Designing a minibinder for PilP

The target is the type IV pilus assembly protein PilP, from Rhodobacterales.

Target sequence: MAESQTPKNVADTATIRAEIDLRRLSLLGVMGTEENPSALLRLPSGETAKVEPGTQVGRQVVAAIDDRGLALADHTGRTTWIQMPETRRGS

Starting minibinder: PSEAFKKAKSIDDVKAALLAMAKENGLKLRKGEIDLGTFMFMGYKQAKSKKDKLEIIKHLRNNAKIQPKSSSIYKLFIIGAAEFEKELNN

The predicted pose of the binder on its target:
């Protein structure tokens, strides 16, 4: 299991301000501690980005990361959840 | 809301007002919490109507509920929502 920890293309705490298609965004995993959670996202470009609460993703911001997955908030504060990949294994 | 927040126009102004609010309430925010809080407070500032501002206050409280209750960002969101609500009800 060596594929998950190769950091060459991982942008550490990157500010992801470009407008992106959130439907093409996928959550690869959650890591860190309850106090300092982080997550790995697959961007529509195919790149992997490490994010934490406060990281901007397109026009939204990461509001929370926990065992449910990752919450994104828009500029009005409305949130949507991206669930862990197991809920998308229909392929 | 503080006079600094009421006068704030830029993201840097909002961030400064947020940090002052946190200091006054004994809250220690991590960098990510500062960025998240600034984003949410800026959303309130940029809302055009009272109806939109009320909706943002509701969402701010919802965002507090998904944070750990012991966290500074939880407390900041509760305090901020209350301050914004008082402003709109005057």
């Amino acid at each position: 299991m060596a594929e998950s920890q190769t950091p060459k293309n991982v942008a550490d705490t990157a500010t992801i301000r470009a407008e992106i298609d959130l439907r093409r965004l996928s959550l690869l995993g959650v890591m860190g501690t309850e106090e300092n959670p982080s997550a790995l996202l697959r961007l529509p470009s195919g790149e992997t980005a490490k994010v934490e609460p406060g990281t901007q993703v397109g026009r939204q911001v990461v509001a929370a990361i926990d065992d449910r997955g990752l919450a994104l908030a828009d500029h009005t504060g409305r949130t949507t959840w991206i669930q862990m990949p197991e809920t998308r294994r229909g392929s | 809301p503080s006079e600094a927040f009421k006068k704030a126009k830029s993201i840097d102004d909002v961030k400064a007002a947020l940090l002052a609010m946190a200091k006054e309430n004994g809250l220690k925010l991590r960098k990510g919490e500062i960025d998240l809080g600034t984003f949410m407070f800026m959303g309130y500032k940029q809302a055009k109507s009272k109806k939109d501002k009320l909706e943002i206050i509701k969402h701010l409280r919802n965002n507090a509920k998904i944070q750990p209750k012991s966290s500074s960002i939880y407390k900041l969101f509760i305090i901020g929502a209350a301050e914004f609500e008082k402003e709109l009800n005057n």

Every structure and every change in binding described here comes from computation, not from experiment.

Mutant 1. Does F39L/Q67T make the starting design a weaker binder of PilP? Prediction: yes, weaker. The binder's F39, in helix 3, rests against target Q60, V61, D74 and H75, while its loop residue Q67 hydrogen-bonds to the backbone of target A63. The mutant cannot be placed reliably on the target. Both replacements are shorter and may fall short of these partners, but their effects cannot be separated.

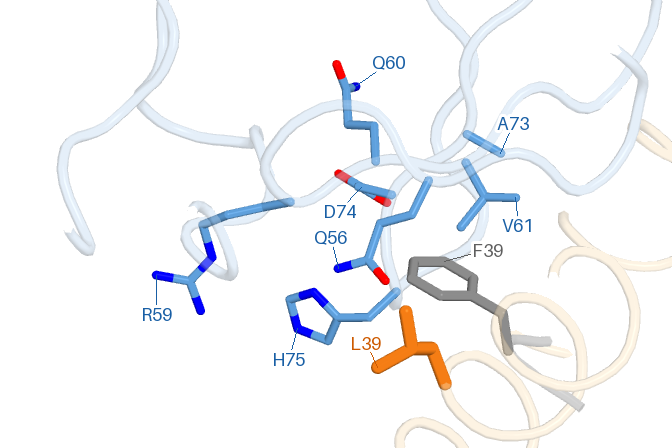
F39L beside target Q60, V61, D74 and H75, with the old side chain gray, the new one orange and target residues blue. Each close-up shows one of several predicted models, with close polar atoms joined by dashes; the text follows the consensus of the predictions, so the two can differ.

Mutant 2. After R30I/Q67L, how well does the binder bind? Prediction: probably less well than before. Binder R30, in a loop, hydrogen-bonds to target N36, and Q67 to the A63 backbone. Neither new side chain can form such a bond, which may be why no dependable binding arrangement emerges.

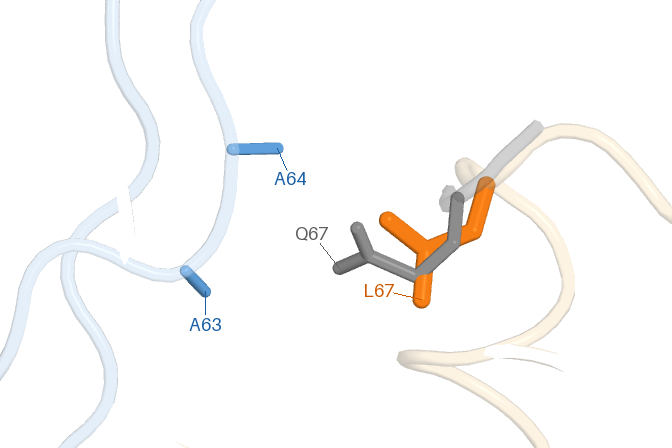
Q67L near target A63 and A64, with the mutant overlaid on the earlier design's pose.

Mutant 3. How does D35T bind compared with the starting design? Prediction: much more tightly. This helix 3 position lies against target G54 both before and after. Elsewhere, binder H59 gains a hydrogen bond to the target's R78 backbone, and F39 loses touch with Q60. A neutral threonine may be easier to tuck against glycine than a charged aspartate, though the contacts do not settle this. D35T becomes the working design.

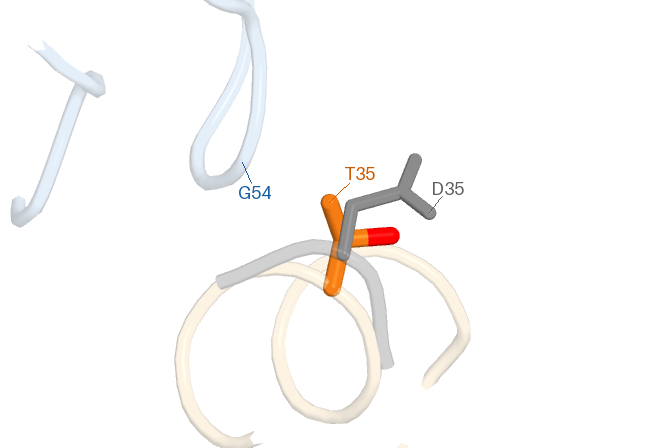
D35T beside target G54.

Mutant 4. Is F39Y a stronger binder than the working design? Prediction: no, weaker. Phenylalanine touches target V61, D74 and H75, whereas tyrosine keeps only V61 and H75. The added hydroxyl may shift the ring from its preferred seat.

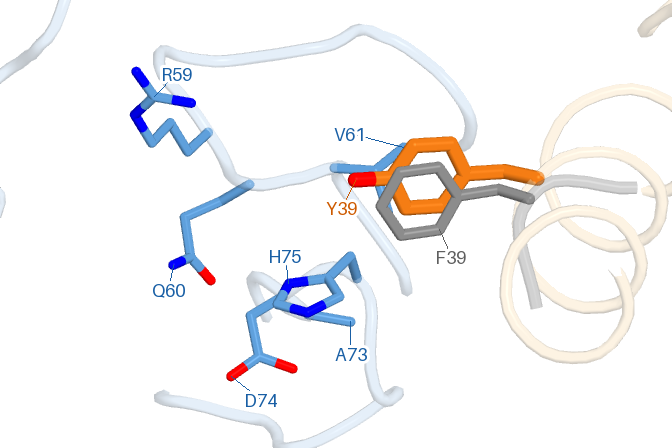
F39Y among target V61, D74 and H75.

Mutant 5. Could Q67L weaken the interaction with PilP? Prediction: yes, it likely weakens it greatly. No credible complex is found once leucine replaces the glutamine that bonds to the target's A63 backbone. With the mutation now isolated, that hydrogen bond looks like an important anchor.

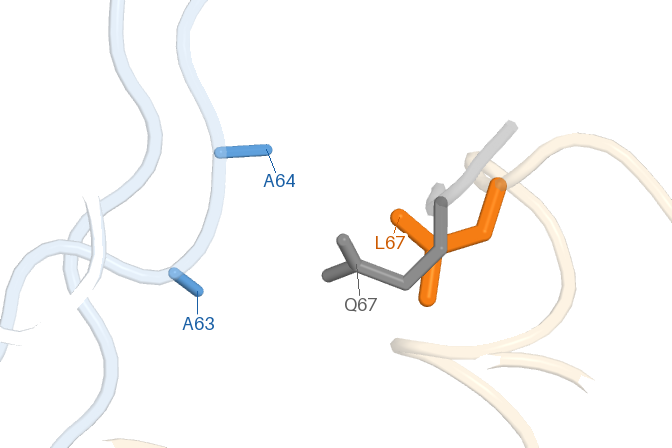
Q67L by target A63 and A64, with the mutant superimposed on the earlier design's pose.

Mutant 6. Does H59A make the binder weaker? Prediction: yes, far weaker. From helix 4, binder H59 lies along target T76, G77 and R78 and hydrogen-bonds to the backbones of T76 and R78. Alanine has little reach and no polar group to offer this stretch, which plausibly explains why the mutant has no reliable placement.

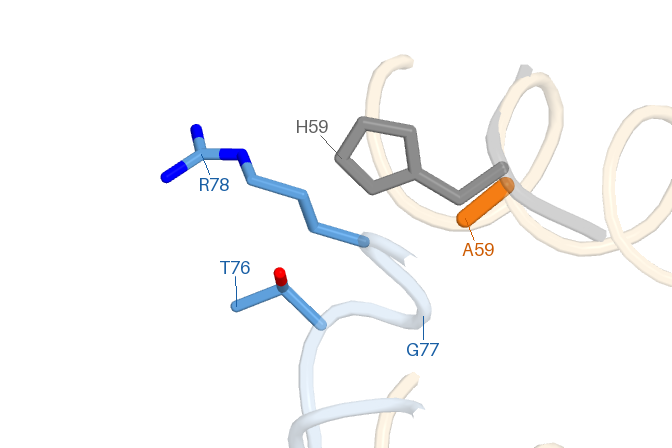
H59A near target T76, G77 and R78, with the mutant overlaid on the earlier design's pose.

Mutant 7. After G32V, how well does the binder bind? Prediction: probably much less well than before. Binder G32, in helix 3, only grazes target P53 and G54, while valine presses against E52 and P53. Closer contact is not always helpful: the branched side chain may crowd the approach or strain a backbone suited to glycine.

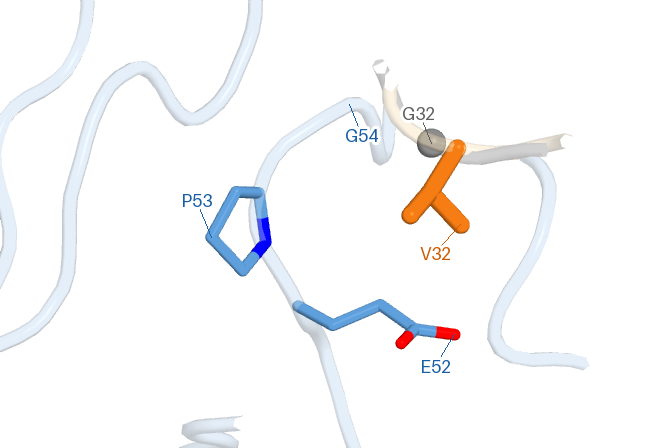
G32V beside target E52, P53 and G54, with the old binder overlaid on the new pose.

Mutant 8. How does R30H/M40Q bind compared with the working design? Prediction: much more weakly. Binder R30 lies against target E35 and forms a salt bridge with it, besides bonding to N36; histidine keeps only the N36 bond. In helix 3, M40 rests on target G77, whereas glutamine instead hydrogen-bonds to the D74 backbone. Losing the charge pair, the nonpolar contact or both could outweigh that new bond.

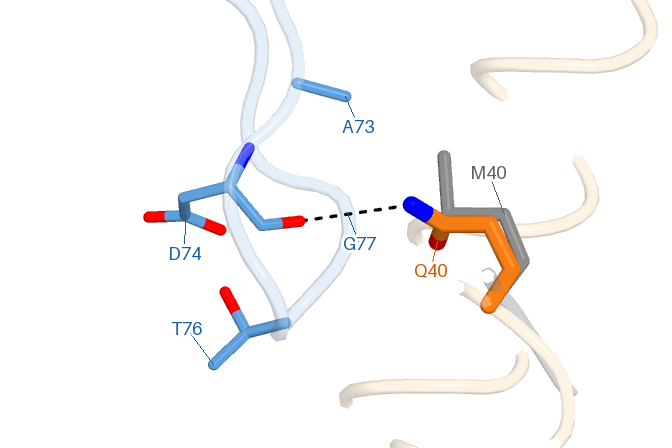
M40Q near target D74 and G77.

Mutant 9. Is G32S/F39M a stronger binder than the working design? Prediction: no, far weaker. Serine adds a side chain close to target P53 and G54, and flexible methionine replaces the flat ring lying on V61, D74 and H75. The modelled complex is too uncertain to show new contacts, and either mutation could be responsible.

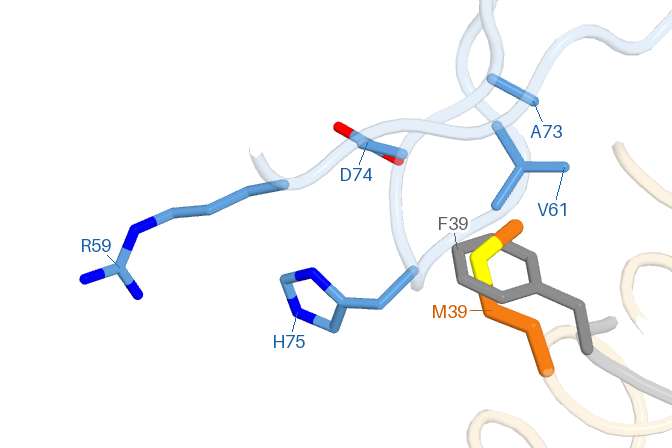
F39M among target V61, D74 and H75.

Mutant 10. Could I56W weaken the interaction? Prediction: yes, it likely weakens it severely. Binder I56, in helix 4, sits against target T76, but the tryptophan mutant finds no convincing way to dock. Its large double ring may not fit the space that isoleucine fills.

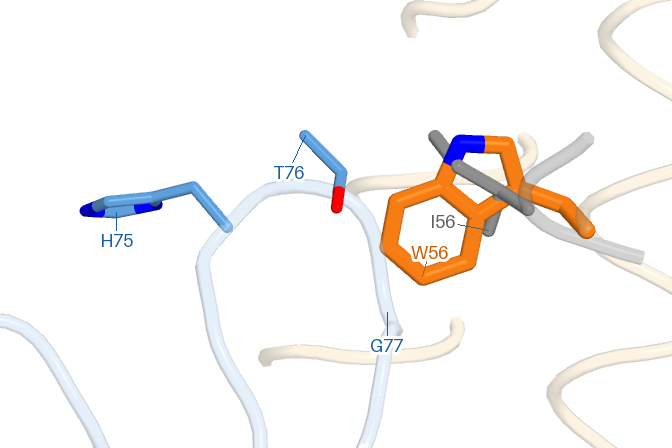
I56W next to target H75, T76 and G77.

Mutant 11. Does H59D/N63P make the binder weaker? Prediction: yes, much weaker. Binder H59 bonds to the backbones of target T76 and R78, and binder N63, one turn along helix 4, to that of G77. The mutant's placement is unreliable. Aspartate cannot normally donate a hydrogen bond, and proline tends to break helices, so both are plausible causes.

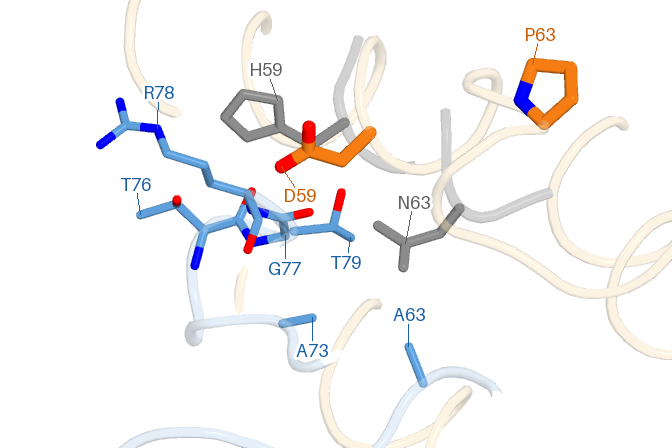
H59D/N63P near target T76, G77 and R78, with the mutant overlaid on the earlier design's pose.

Mutant 12. After H59N, how well does the binder bind? Prediction: probably better than before. Asparagine keeps the hydrogen bond to the target's T76 backbone and the contacts with T76 and G77, but lets go of R78. Binder F39 also regains target Q60. Set beside the alanine result, this suggests that a compact hydrogen-bond donor suffices and that reaching R78 from here is optional. The working design is now D35T/H59N.

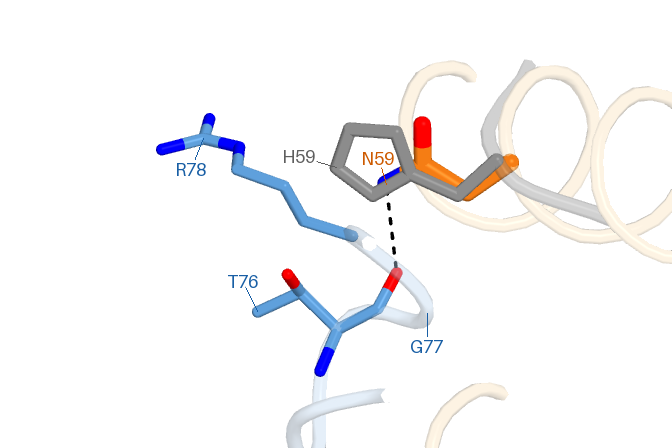
H59N beside target T76, G77 and R78.

Mutant 13. How does F39Y/Q67N bind compared with the working design? Prediction: far more weakly. Tyrosine gains a hydrogen bond to the backbone of target R59 and keeps V61 and H75, but gives up Q60 and D74. Asparagine, one carbon shorter than glutamine, loses the A63 backbone bond and only brushes target A63 and A64. Tyrosine alone is unfavorable in mutant 4, and the shorter reach at binder position 67 may add to the cost.

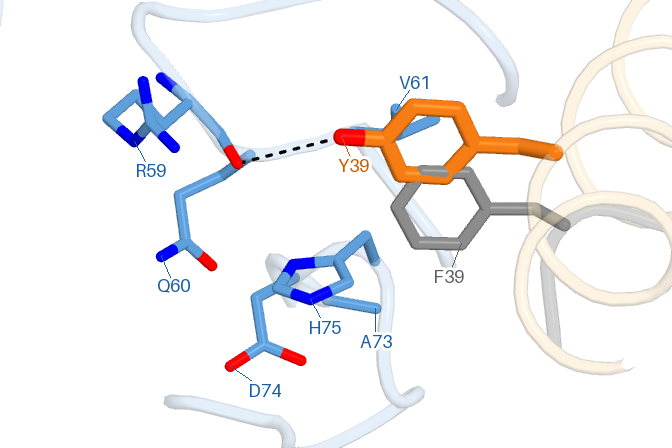
F39Y among target R59, Q60, V61, D74 and H75.

Mutant 14. Is F39D a stronger binder than the working design? Prediction: no, much weaker. Of phenylalanine's target partners Q60, V61, D74 and H75, aspartate retains only H75. The binder shifts, its M40 leaves target G77, and its E55 loses a salt bridge to target R78. A small, charged group seems a poor substitute for the ring, especially near the acidic D74.

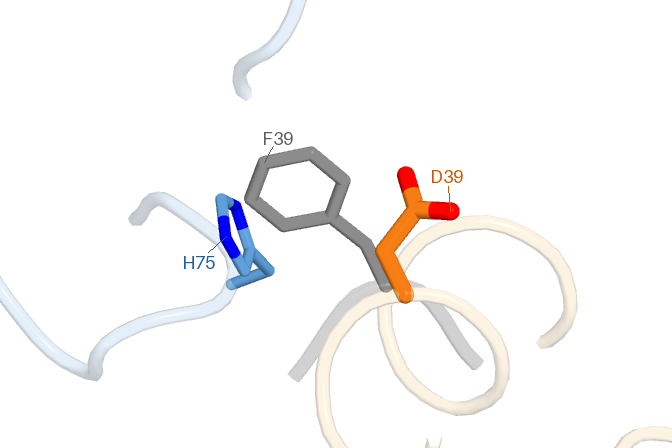
F39D beside target H75, with the old binder overlaid on the new pose.

Mutant 15. Could L36M weaken the interaction? Prediction: yes, it likely weakens it. Binder L36, in helix 3, contacts the nonpolar target residues V61 and A63, while methionine touches only A63. The M40 contact with target G77 and the E55 salt bridge to target R78 also disappear. Leucine's branched shape may help seat the helix in a way that an unbranched chain does not.

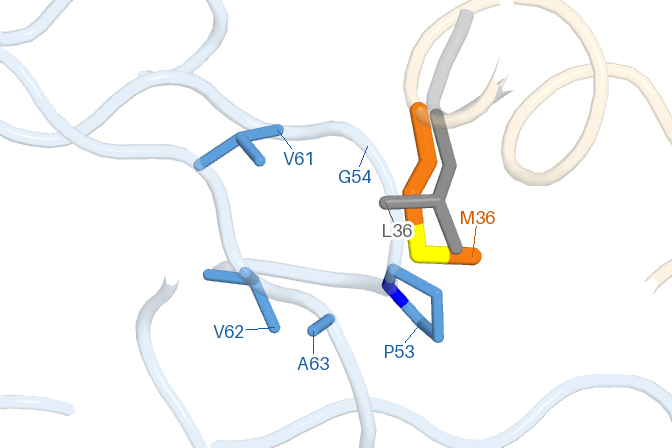
L36M near target V61 and A63.

Mutant 16. Does I66V make the binder weaker? Prediction: yes, far weaker. At this helix 4 position, both isoleucine and valine touch target A64 and W81, so the contacts do not explain the drop. Having one less carbon may loosen the fit against this nonpolar patch.

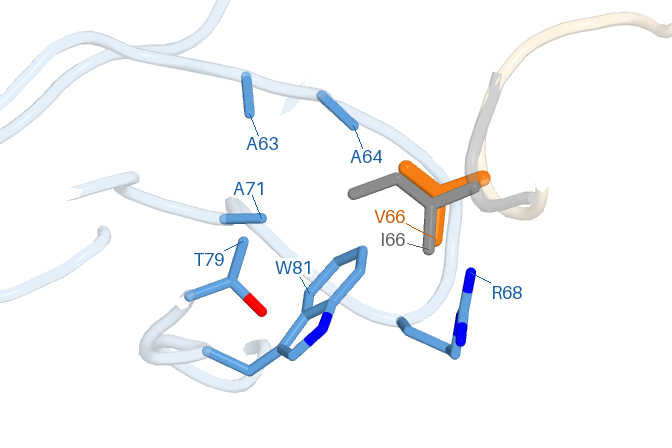
I66V beside target A64 and W81.

Mutant 17. After D12E/N63L, how well does the binder bind? Prediction: probably better than before. Binder position 12, in helix 2, has no lasting target contact with either side chain. Leucine at binder position 63 trades asparagine's bond to the G77 backbone for packing against target A73 and T79, while binder F39 loses Q60. The new nonpolar contact is the likelier source of the gain, but neither mutation is tested alone. Both join the working design.

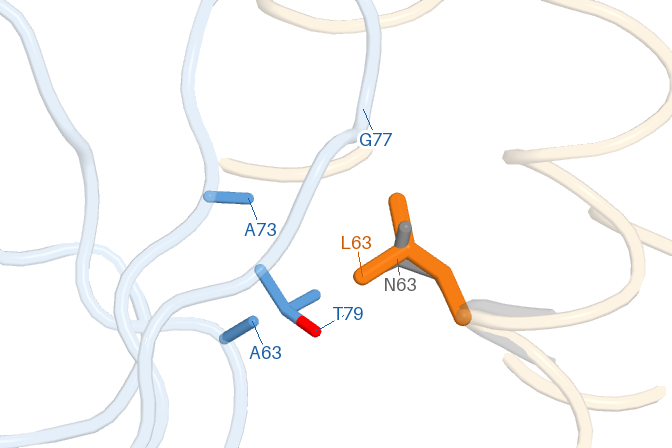
N63L among target A73, G77 and T79.

The best design overall is D12E/D35T/H59N/N63L, which has a confidently modelled interface and is predicted to bind far better than the starting design.

Final sequence: PSEAFKKAKSIEDVKAALLAMAKENGLKLRKGEITLGTFMFMGYKQAKSKKDKLEIIKNLRNLAKIQPKSSSIYKLFIIGAAEFEKELNN

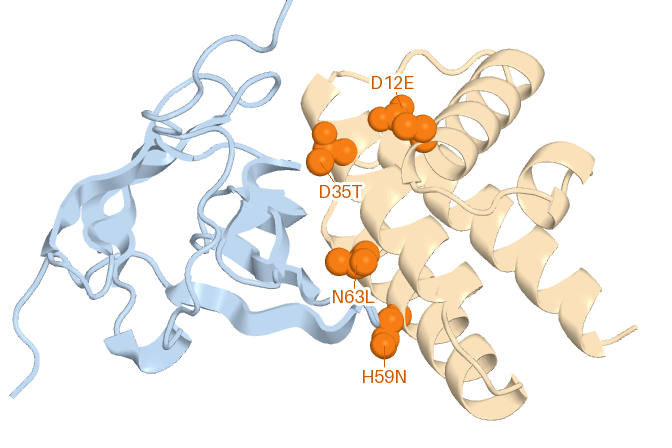
The final complex, with the target pale blue, the binder pale orange and side chains that differ from the start shown as orange spheres.

What does PilP want from a binder? The predictions favor well-fitted nonpolar side chains from helices 3 and 4: F39 on target V61, D74 and H75, L36 on A63, I56 on T76 and I66 on A64 and W81. Binder L63 on target A73 and T79, and M40 on G77, also belong to the best design, though the evidence for each comes from paired mutations.

Among polar residues, the predictions favor neutral T35 against target G54, compact N59 bonding to the T76 backbone, and Q67, long enough to reach the A63 backbone. Binder R30, which meets target E35 and N36, is worth keeping, although it is never changed alone. They argue against bulk at binder positions 32 and 56, a hydroxyl or negative charge at 39, methionine at 36, alanine at 59, a smaller side chain at 66 and a nonpolar one at 67.